# Substitutions in an antibody Fv against a DUF3347 protein

The starting design was an antibody Fv set against a mostly helical site on a DUF3347 domain-containing protein from Bacteroidota. All structures and binding effects described here were computed, and none was measured.

Target: MKNCMKSIVVIFVFLVGLQHVNAQETVLKEVLLTTLNSVNELDLSNLKTEDLMEYNTGLTDRIYEILESDKVEKEKVEAMKILSNDTERDLTDLLGKKMHKKYVKLMEDQLKPLIKKDKTLKHLF

Starting design: VH: QVQLQQPGAELVQPGTSVRLSCKASGYFFTNIEIHWVKQRPGQGLEWIGEISMKTGETNYNEKFKTKATLTVDKSSSTAYMQLSSLTSEDSAVYYCTRLLKRTRVYSYWGQGTLVTVSA VL: DIQMTQSPASLSASVGETVTITCRASGNIGNWLAWYQQKQGKSPQLLVYNANGLADGVPSRFSGSESGTQYSLKINSLQPEDFGSYYCQHSSSYSFTFGSGTKLELK

Here is the predicted structure of the unmutated complex.
């Protein structure tokens, strides 16, 4: 599973980069969503996992709106920090304080390859 | 905490229309599906229909196709149900609820709006 | 056109008893069946999803099961807070049909 995910990321990022004449590699929306939903080690209930996955669909939409905007990098970082505040509140409500901390720690590790491709994502968590 | 906020009560006249609101707050985004359920006093639950907050696409119970009209306002995260040509049969509590799509269950419910169609 | 037959319509029981409520589907709905509890004057609350999965926070004295087209909700060792109404619901084929309900009353 993880090796297939890395292969898909490389292929999709390469194709998007060729189409848009963008100097930084663009994170594919589907790869970001899959990463945010990679929560098997968190021992969430089935209903809580589904709730998180639906939240992450909306979150991914908002992230992509920022990443694909015409804004300069500084403005994208500022927008991502604002989104991060919303996400902290929302995921604390959804997961509870303890599980939210575990999720953030997991995502800091899981998002590293994507952050190398687009450093704006560093500011989400 | 996910909340679906509904007004507590509406008193309306026969033959008129009423529009009921269901405002989503908390960690909701626009990618949710809202369902509506009717419950007459002392009676069971009856599914009315559903609407996508994202697309506005609807699906109705055939029984309610001419009685109910579902709409959304994405900017306010609010779903609406309009009930037309009100009669005493429409006096009921109306719930909005959020569908969890993968399990197809209602884990989040509004408090319900009691509609009373006056005699 | 799948119909749900819920039984019994009402049931009297004492604290500490074990009760079973059933729904029978007229055709295949797989595990697309949920159970809801509704206390007087409150919104329904999810108890069971996918026929036998317990929702978050639901005590383990509740259990759901399926056998063919029959679905059961069992409540072991009834507590005072368990009295109220219970509904099954199938969600097969773009239809969200509730059973007629079971009122569980203190004997």
């Amino acid at each position: 599973m993880k090796n297939c995910m890395k292969s898909i990321v490389v292929i999709f990022v390469f194709l998007v980069g060729l189409q848009h004449v963008n100097a930084q590699e663009t994170v594919l929306k589907e790869v970001l969503l899959t990463t945010l939903n990679s929560v098997n080690e968190l021992d969430l209930s089935n209903l809580k996992t589904e709730d998180l996955m639906e939240y992450n669909t909306g979150l991914t939409d908002r992230i992509y709106e920022i990443l694909e905007s015409d804004k300069v990098e500084k403005e994208k970082v500022e927008a991502m920090k604002i989104l991060s505040n919303d996400t902290e509140r929302d995921l604390t409500d959804l997961l509870g304080k303890k599980m939210h901390k575990k999720y953030v720690k997991l995502m800091e590790d899981q998002l590293k390859p994507l952050i190398k491709k687009d450093k704006t994502l560093k500011h989400l968590f | 905490q996910v909340q679906l906020q509904q007004p507590g009560a509406e008193l309306v006249q026969p033959g008129t229309s009423v529009r009921l609101s269901c405002k989503a707050s908390g960690y909701f985004f626009t990618n949710i599906e809202i369902h509506w359920v009717k419950q007459r006093p002392g009676q069971g639950l009856e599914w009315i229909g559903e609407i996508s907050m994202k697309t506005g696409e609807t699906n109705y119970n055939e029984k309610f196709k001419t009685k109910a009209t579902l709409t959304v306002d994405k900017s306010s995260s609010t779903a609406y149900m309009q009930l037309s040509s009100l009669t005493s049969e429409d006096s009921a509590v109306y719930y909005c609820t959020r569908l969890l799509k993968r399990t197809r269950v209602y884990s989040y419910w509004g408090q319900g709006t009691l509609v009373t169609v006056s005699a | 056109d799948i119909q749900m037959t819920q039984s019994p319509a009402s049931l009297s029981a004492s604290v500490g008893e074990t009760v079973t409520i059933t729904c029978r589907a007229s055709g295949n709905i797989g595990n697309w069946l949920a159970w809801y509890q509704q206390k007087q004057g409150k919104s329904p609350q999810l108890l069971v999803y996918n026929a036998n999965g317990l929702a978050d926070g639901v005590p383990s004295r509740f259990s759901g099961s399926e056998s063919g087209t029959q679905y059961s909700l069992k409540i072991n060792s009834l507590q005072p807070e368990d009295f109220g109404s219970y509904y099954c619901q199938h969600s097969s084929s773009y239809s969200f049909t509730f059973g007629s309900g079971t009122k569980l009353e203190l004997k």

Numbering is sequential along each chain rather than by an antibody scheme. Binder residues are marked VH or VL; unmarked residues are the target's.

CDR-H3 lay against acidic Glu50, Asp51 and Glu54, with VH Arg98 forming salt bridges to the latter pair. CDR-H1 reached Tyr55, Arg62 and the helix bearing Asp90 and Asp93, while VL met Ser45, Asn46 and Leu47.

## VH K101Y + VL Y49K

The backbone of VH Lys101 hydrogen-bonded to Glu50 and Glu54. VL Tyr49, in the framework, hydrogen-bonded to Asn46 and packed against it and Leu47. The mutant was predicted to bind much more weakly and had no reliable pose. Either substitution could have been responsible.

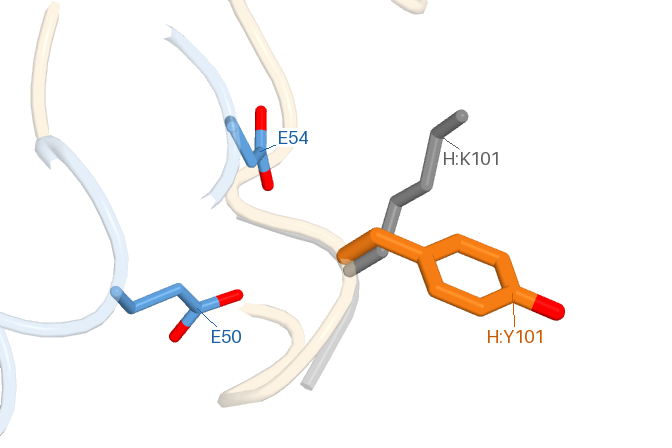
VH K101Y overlaid on the earlier pose near Glu50 and Glu54, with the old side chain gray, the new one orange and target residues blue. Throughout, dashed lines are the polar contacts of just the one model drawn; only those that persist from model to model count as bonds in the text.

## VL D56I

VL Asp56, in CDR-L2, hydrogen-bonded to Ser45. Isoleucine was predicted to impair binding severely, leaving the placement uncertain. Its hydrocarbon side chain cannot accept a hydrogen bond, which may explain the loss.

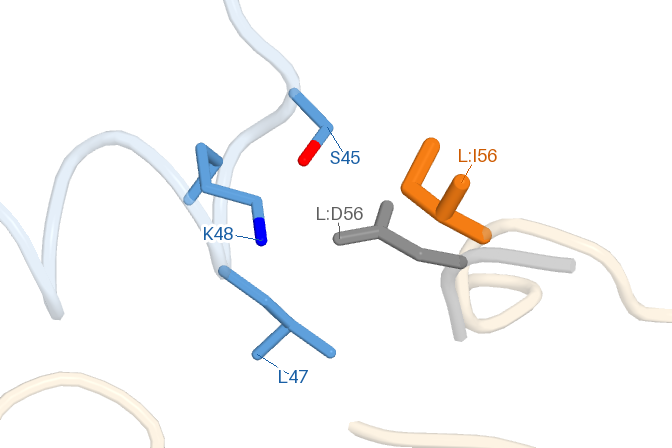
VL D56I overlaid on the earlier pose near Ser45, Leu47 and Lys48.

## VH G26Y

VH Gly26, in CDR-H1, only grazed Asp90. Predicted affinity was higher with tyrosine, and this became the best design so far. The ring merely brushed Asp90 and Asp93, but its neighbors shifted. VH Phe28 gained packing against Tyr55, Arg62 and Leu83, while VH Tyr27 left Asp51 and VH Gln1 lost its bond to Asp93. The benefit probably came from reseating the loop.

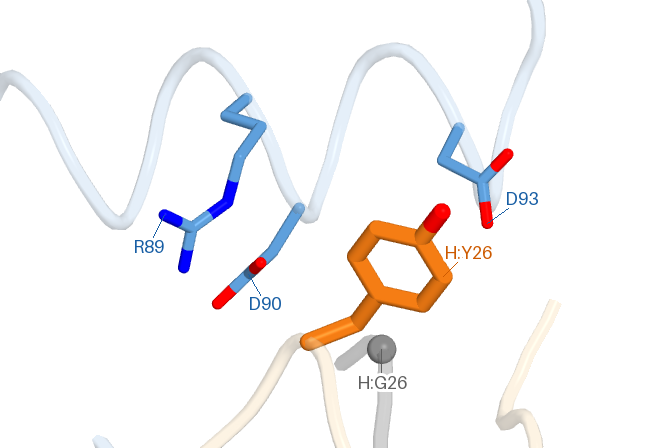
VH G26Y beside Arg89, Asp90 and Asp93.

## VH L100V

VH Leu100, in CDR-H3, packed against Glu50. The mutant was predicted to bind far more weakly, and no dependable pose emerged. Valine is shorter and branches nearer the backbone, so it may have lost reach or distorted the loop.

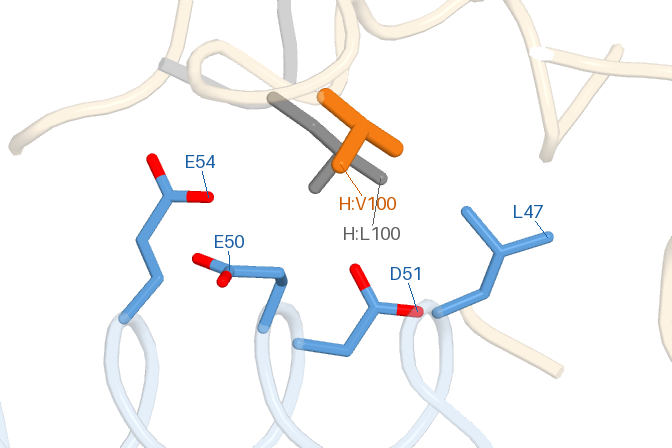
VH L100V near Leu47, Glu50, Asp51 and Glu54.

## VH T103Y + VL D56Q

VH Thr103 packed against Leu47 and Glu50 and hydrogen-bonded to Glu50 through backbone and side chain; VL Asp56 bonded to Ser45. The pair was predicted to diminish binding sharply, with no trustworthy placement. Crowding by the ring or loss of the aspartate's charge could account for this.

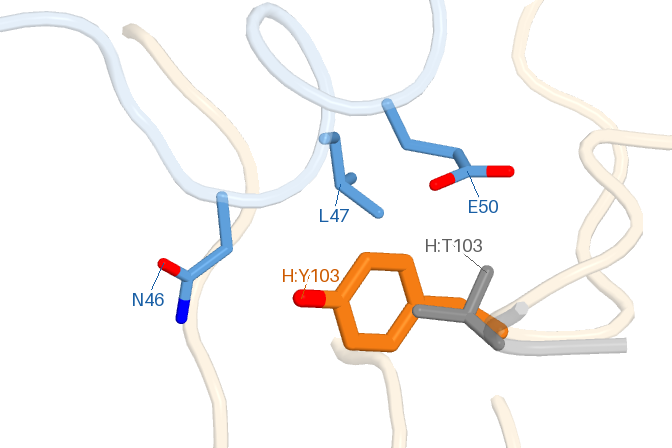
VH T103Y near Asn46, Leu47 and Glu50.

## VH Y26M + R98H

VH Tyr26 lightly touched Asp90 and Asp93, and VH Arg98 paired with Asp51 and Glu54. Predicted affinity was lower. VH Met26 packed against Tyr55, Asp90 and Leu94, but VH His98 offered just a hydrogen bond to Glu54. Histidine is shorter and mostly neutral, so the lost salt bridges may have outweighed the new packing.

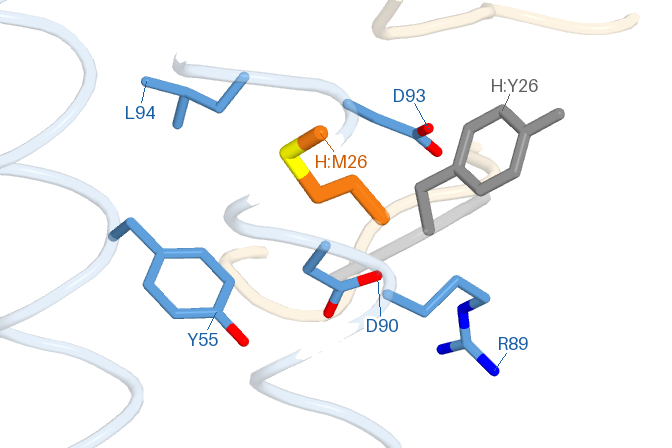
VH Y26M among Tyr55, Asp90, Asp93 and Leu94.

## VH Y26W + VL Y49E

VH Tyr26 skimmed Asp90 and Asp93, while VL Tyr49 rested on Asn46 and Leu47. These substitutions were predicted to weaken binding greatly, and the pose was unresolved. Tryptophan may have been too bulky, or glutamate unsuited to leucine on an already acidic surface.

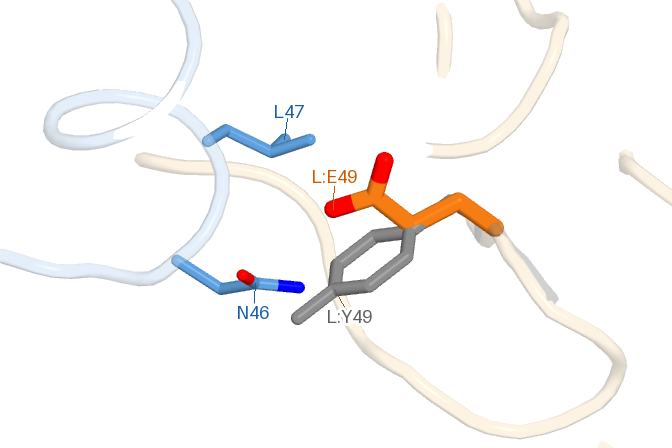
VL Y49E overlaid on the earlier pose beside Asn46 and Leu47.

## VH F28M + S107F

VH Phe28 packed against Tyr55, Gly58, Leu59, Arg62 and Leu83; VH Ser107, in CDR-H3, had no lasting contact. This mutant was predicted to bind more tightly, and both substitutions were kept. VH Met28 retained the same partners, VH Phe107 reached Leu47, and VH Tyr26 gained a hydrogen bond to Asp93. Covering the leucine plausibly helped, though neither substitution was tested alone.

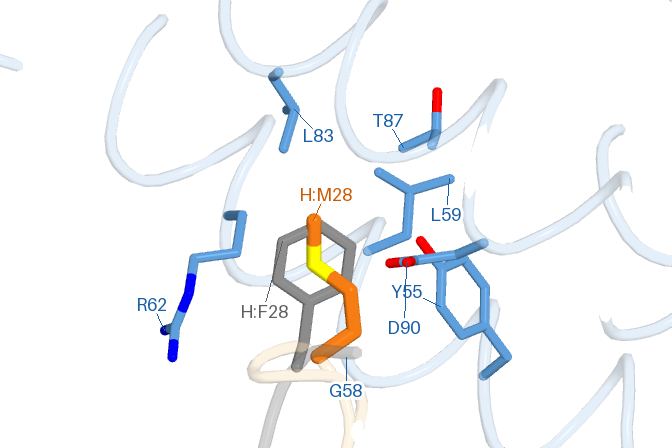
VH F28M among Tyr55, Gly58, Leu59, Arg62 and Leu83.

## VH K101S

VH Lys101 held Glu50 and Glu54 through its backbone. Serine was predicted to impair binding. It preserved those bonds and added another to Glu54, and VH Lys54 gained a salt bridge to Asp61. However, VH Tyr26 lost its bond to Asp93 and VH Met28 left Leu83. Lysine's charge may have suited the acidic surroundings even without a salt bridge.

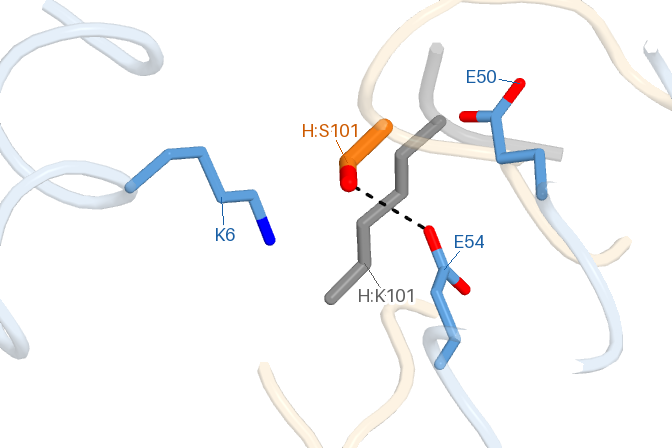
VH K101S beside Glu50 and Glu54.

## VH Y26G + T103S

VH Tyr26 now packed against Tyr55, Asp90 and Asp93 and bonded to the last, while VH Thr103 contacted Leu47 and Glu50. Together the substitutions were predicted to diminish binding. VH Gly26 scarcely reached Asp90, and VH Ser103 kept the Glu50 hydrogen bonds without threonine's packing. Removing the ring seemed the likelier cost.

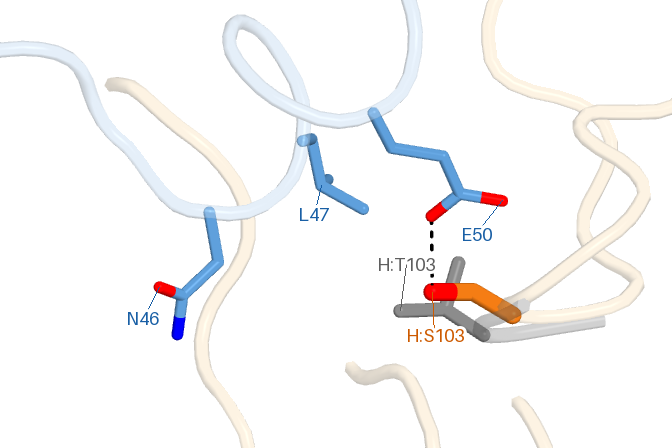
VH T103S near Asn46, Leu47 and Glu50.

## VH F29Y + T103S

VH Phe29 packed against Tyr55, and VH Thr103 again lay on Leu47 and Glu50. The combination was predicted to strengthen binding and became the best design so far. VH Tyr29 stayed on Tyr55 and hydrogen-bonded to Asp51, while VH Ser103 remained bonded to Glu50. The added hydroxyl suited a carboxylate partner, although its contribution was not isolated.

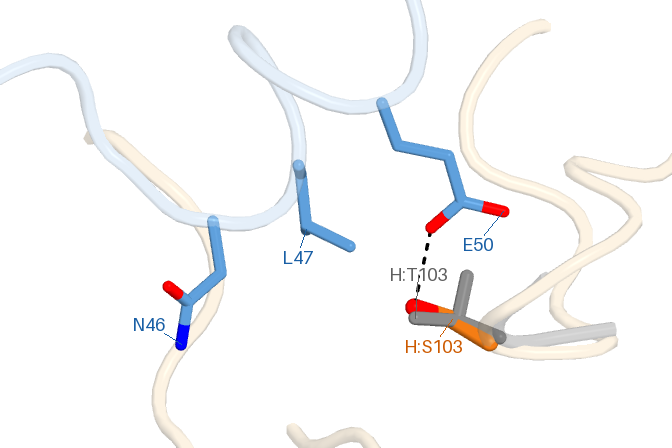
VH T103S with Asn46, Leu47 and Glu50.

## VH L100V + VL Y49L

VH Leu100 now packed against Leu47, Glu50 and Asp51; VL Tyr49 bonded to Asn46 and touched Leu47. Predicted affinity was far lower, with no convincing pose. Valine had produced a similar result alone, so the cost of VL Leu49 remained unknown.

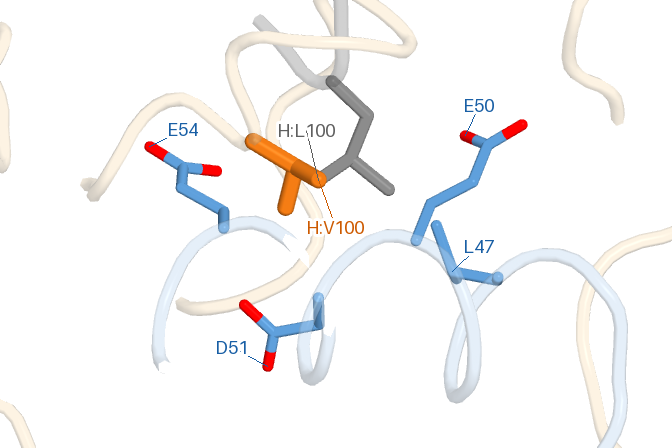
VH L100V with Leu47, Glu50, Asp51 and Glu54.

## VH N31T

VH Asn31, in CDR-H1, packed against Thr57. Predicted binding was essentially unchanged, and asparagine stayed. VH Thr31 only brushed Glu54 and Thr57, while VH Thr30 gained contact with Gly58, perhaps an even trade.

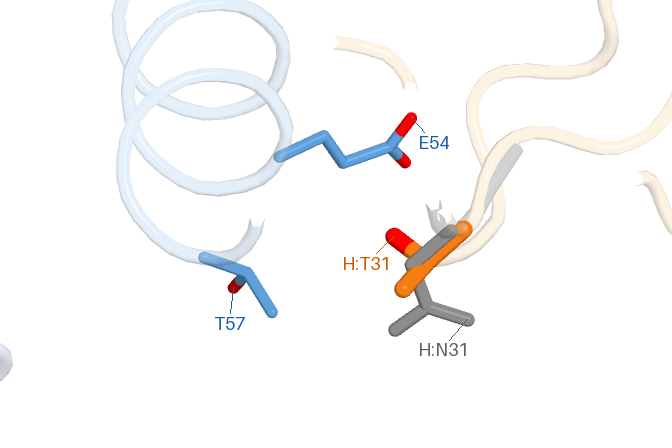
VH N31T near Glu54 and Thr57.

## VH Y29N + F107M

VH Tyr29 bonded to Asp51 and packed against Tyr55; VH Phe107 covered Leu47. The mutant was predicted to bind more weakly. VH Asn29 bonded to the Tyr55 backbone instead, and VH Met107 packed against Leu47 and Asp51. VH Tyr27 lost its hold on Arg62 and its bond to Asp86, suggesting a costly shift of CDR-H1.

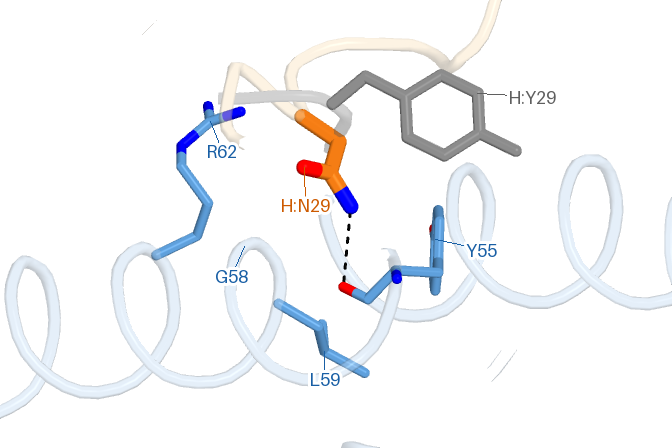
VH Y29N near Tyr55, Gly58 and Arg62, with the old binder overlaid on the new pose.

## VL A55G

VL Ala55, in CDR-L2, made only glancing contact with Leu47. Glycine left predicted affinity about the same and was not adopted. The contact stayed marginal, so the methyl group probably contributed little.

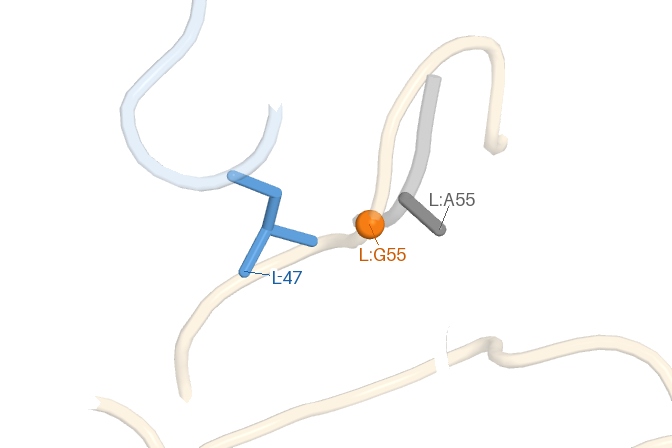
VL A55G beside Leu47.

## VH R98N + K101H

VH Arg98 formed salt bridges with Asp51 and Glu54, and the VH Lys101 backbone bonded to Glu50 and Glu54. The pair was predicted to weaken binding. VH Asn98 hardly reached Glu54, and VH His101 bonded to Glu54 but not Glu50. Removing positive charge from this acidic patch was a likely cause.

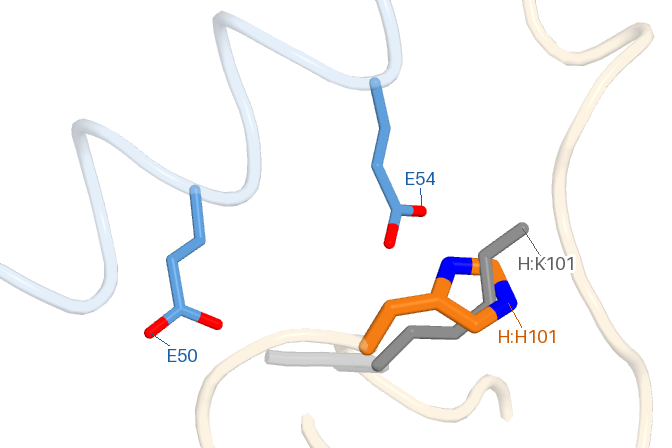
VH K101H beside Glu50 and Glu54.

## VH Y26G

VH Tyr26 packed against Tyr55, Asp90, Asp93 and Leu94 and hydrogen-bonded to Asp93. Restoring glycine was predicted to impair binding greatly. It just grazed Arg89 and Asp90, suggesting that the tyrosine had become an anchor.

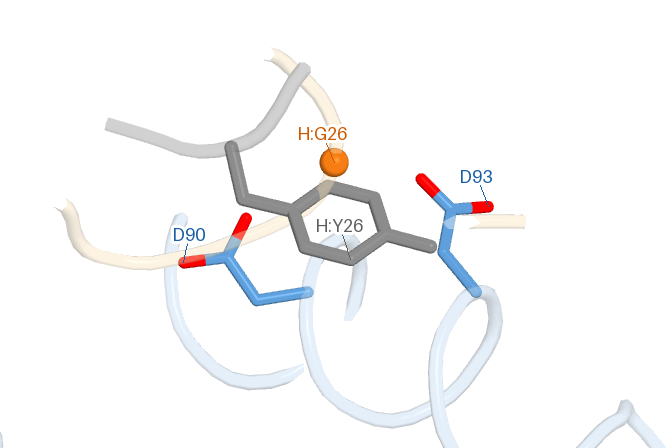
VH Y26G near Asp90 and Asp93, with the old binder overlaid on the new pose.

## The final design

The best design overall carried VH G26Y + F28M + F29Y + T103S + S107F. It had a confidently modelled interface and was predicted to bind much more tightly than the start.

Final design: VH: QVQLQQPGAELVQPGTSVRLSCKASYYMYTNIEIHWVKQRPGQGLEWIGEISMKTGETNYNEKFKTKATLTVDKSSSTAYMQLSSLTSEDSAVYYCTRLLKRSRVYFYWGQGTLVTVSA VL: DIQMTQSPASLSASVGETVTITCRASGNIGNWLAWYQQKQGKSPQLLVYNANGLADGVPSRFSGSESGTQYSLKINSLQPEDFGSYYCQHSSSYSFTFGSGTKLELK

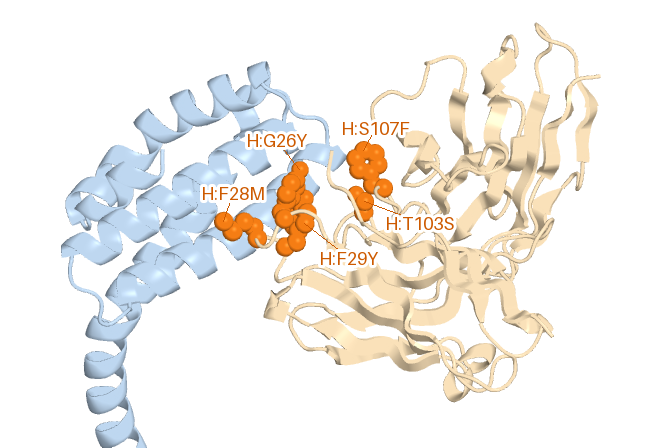
The final complex, with the target pale blue, the binder pale orange and side chains differing from the start shown as orange spheres.

## What this target wants

In CDR-H1, the predictions favor tyrosine at VH 26, packing near Tyr55 and Leu94 while bonding to Asp93. They also favor a hydrophobic side chain at VH 28 against Leu59 and Leu83 and, less certainly, tyrosine at VH 29 for Asp51. VH Tyr27 should keep its reach to Arg62 and Asp86.

Along Glu50, Asp51 and Glu54, they favor positive charge at VH 98 and 101, leucine at VH 100 and a small hydroxyl-bearing residue at VH 103. Leu47 appears to suit the rings of VH Phe107 and VL Tyr49, and Ser45 suits VL Asp56.

The clearest choices to avoid are glycine at VH 26, valine at VH 100, isoleucine at VL 56 and, to a lesser degree, serine at VH 101. Replacing VH Arg98 or VL Tyr49 always accompanied lower predicted affinity, though only in paired substitutions.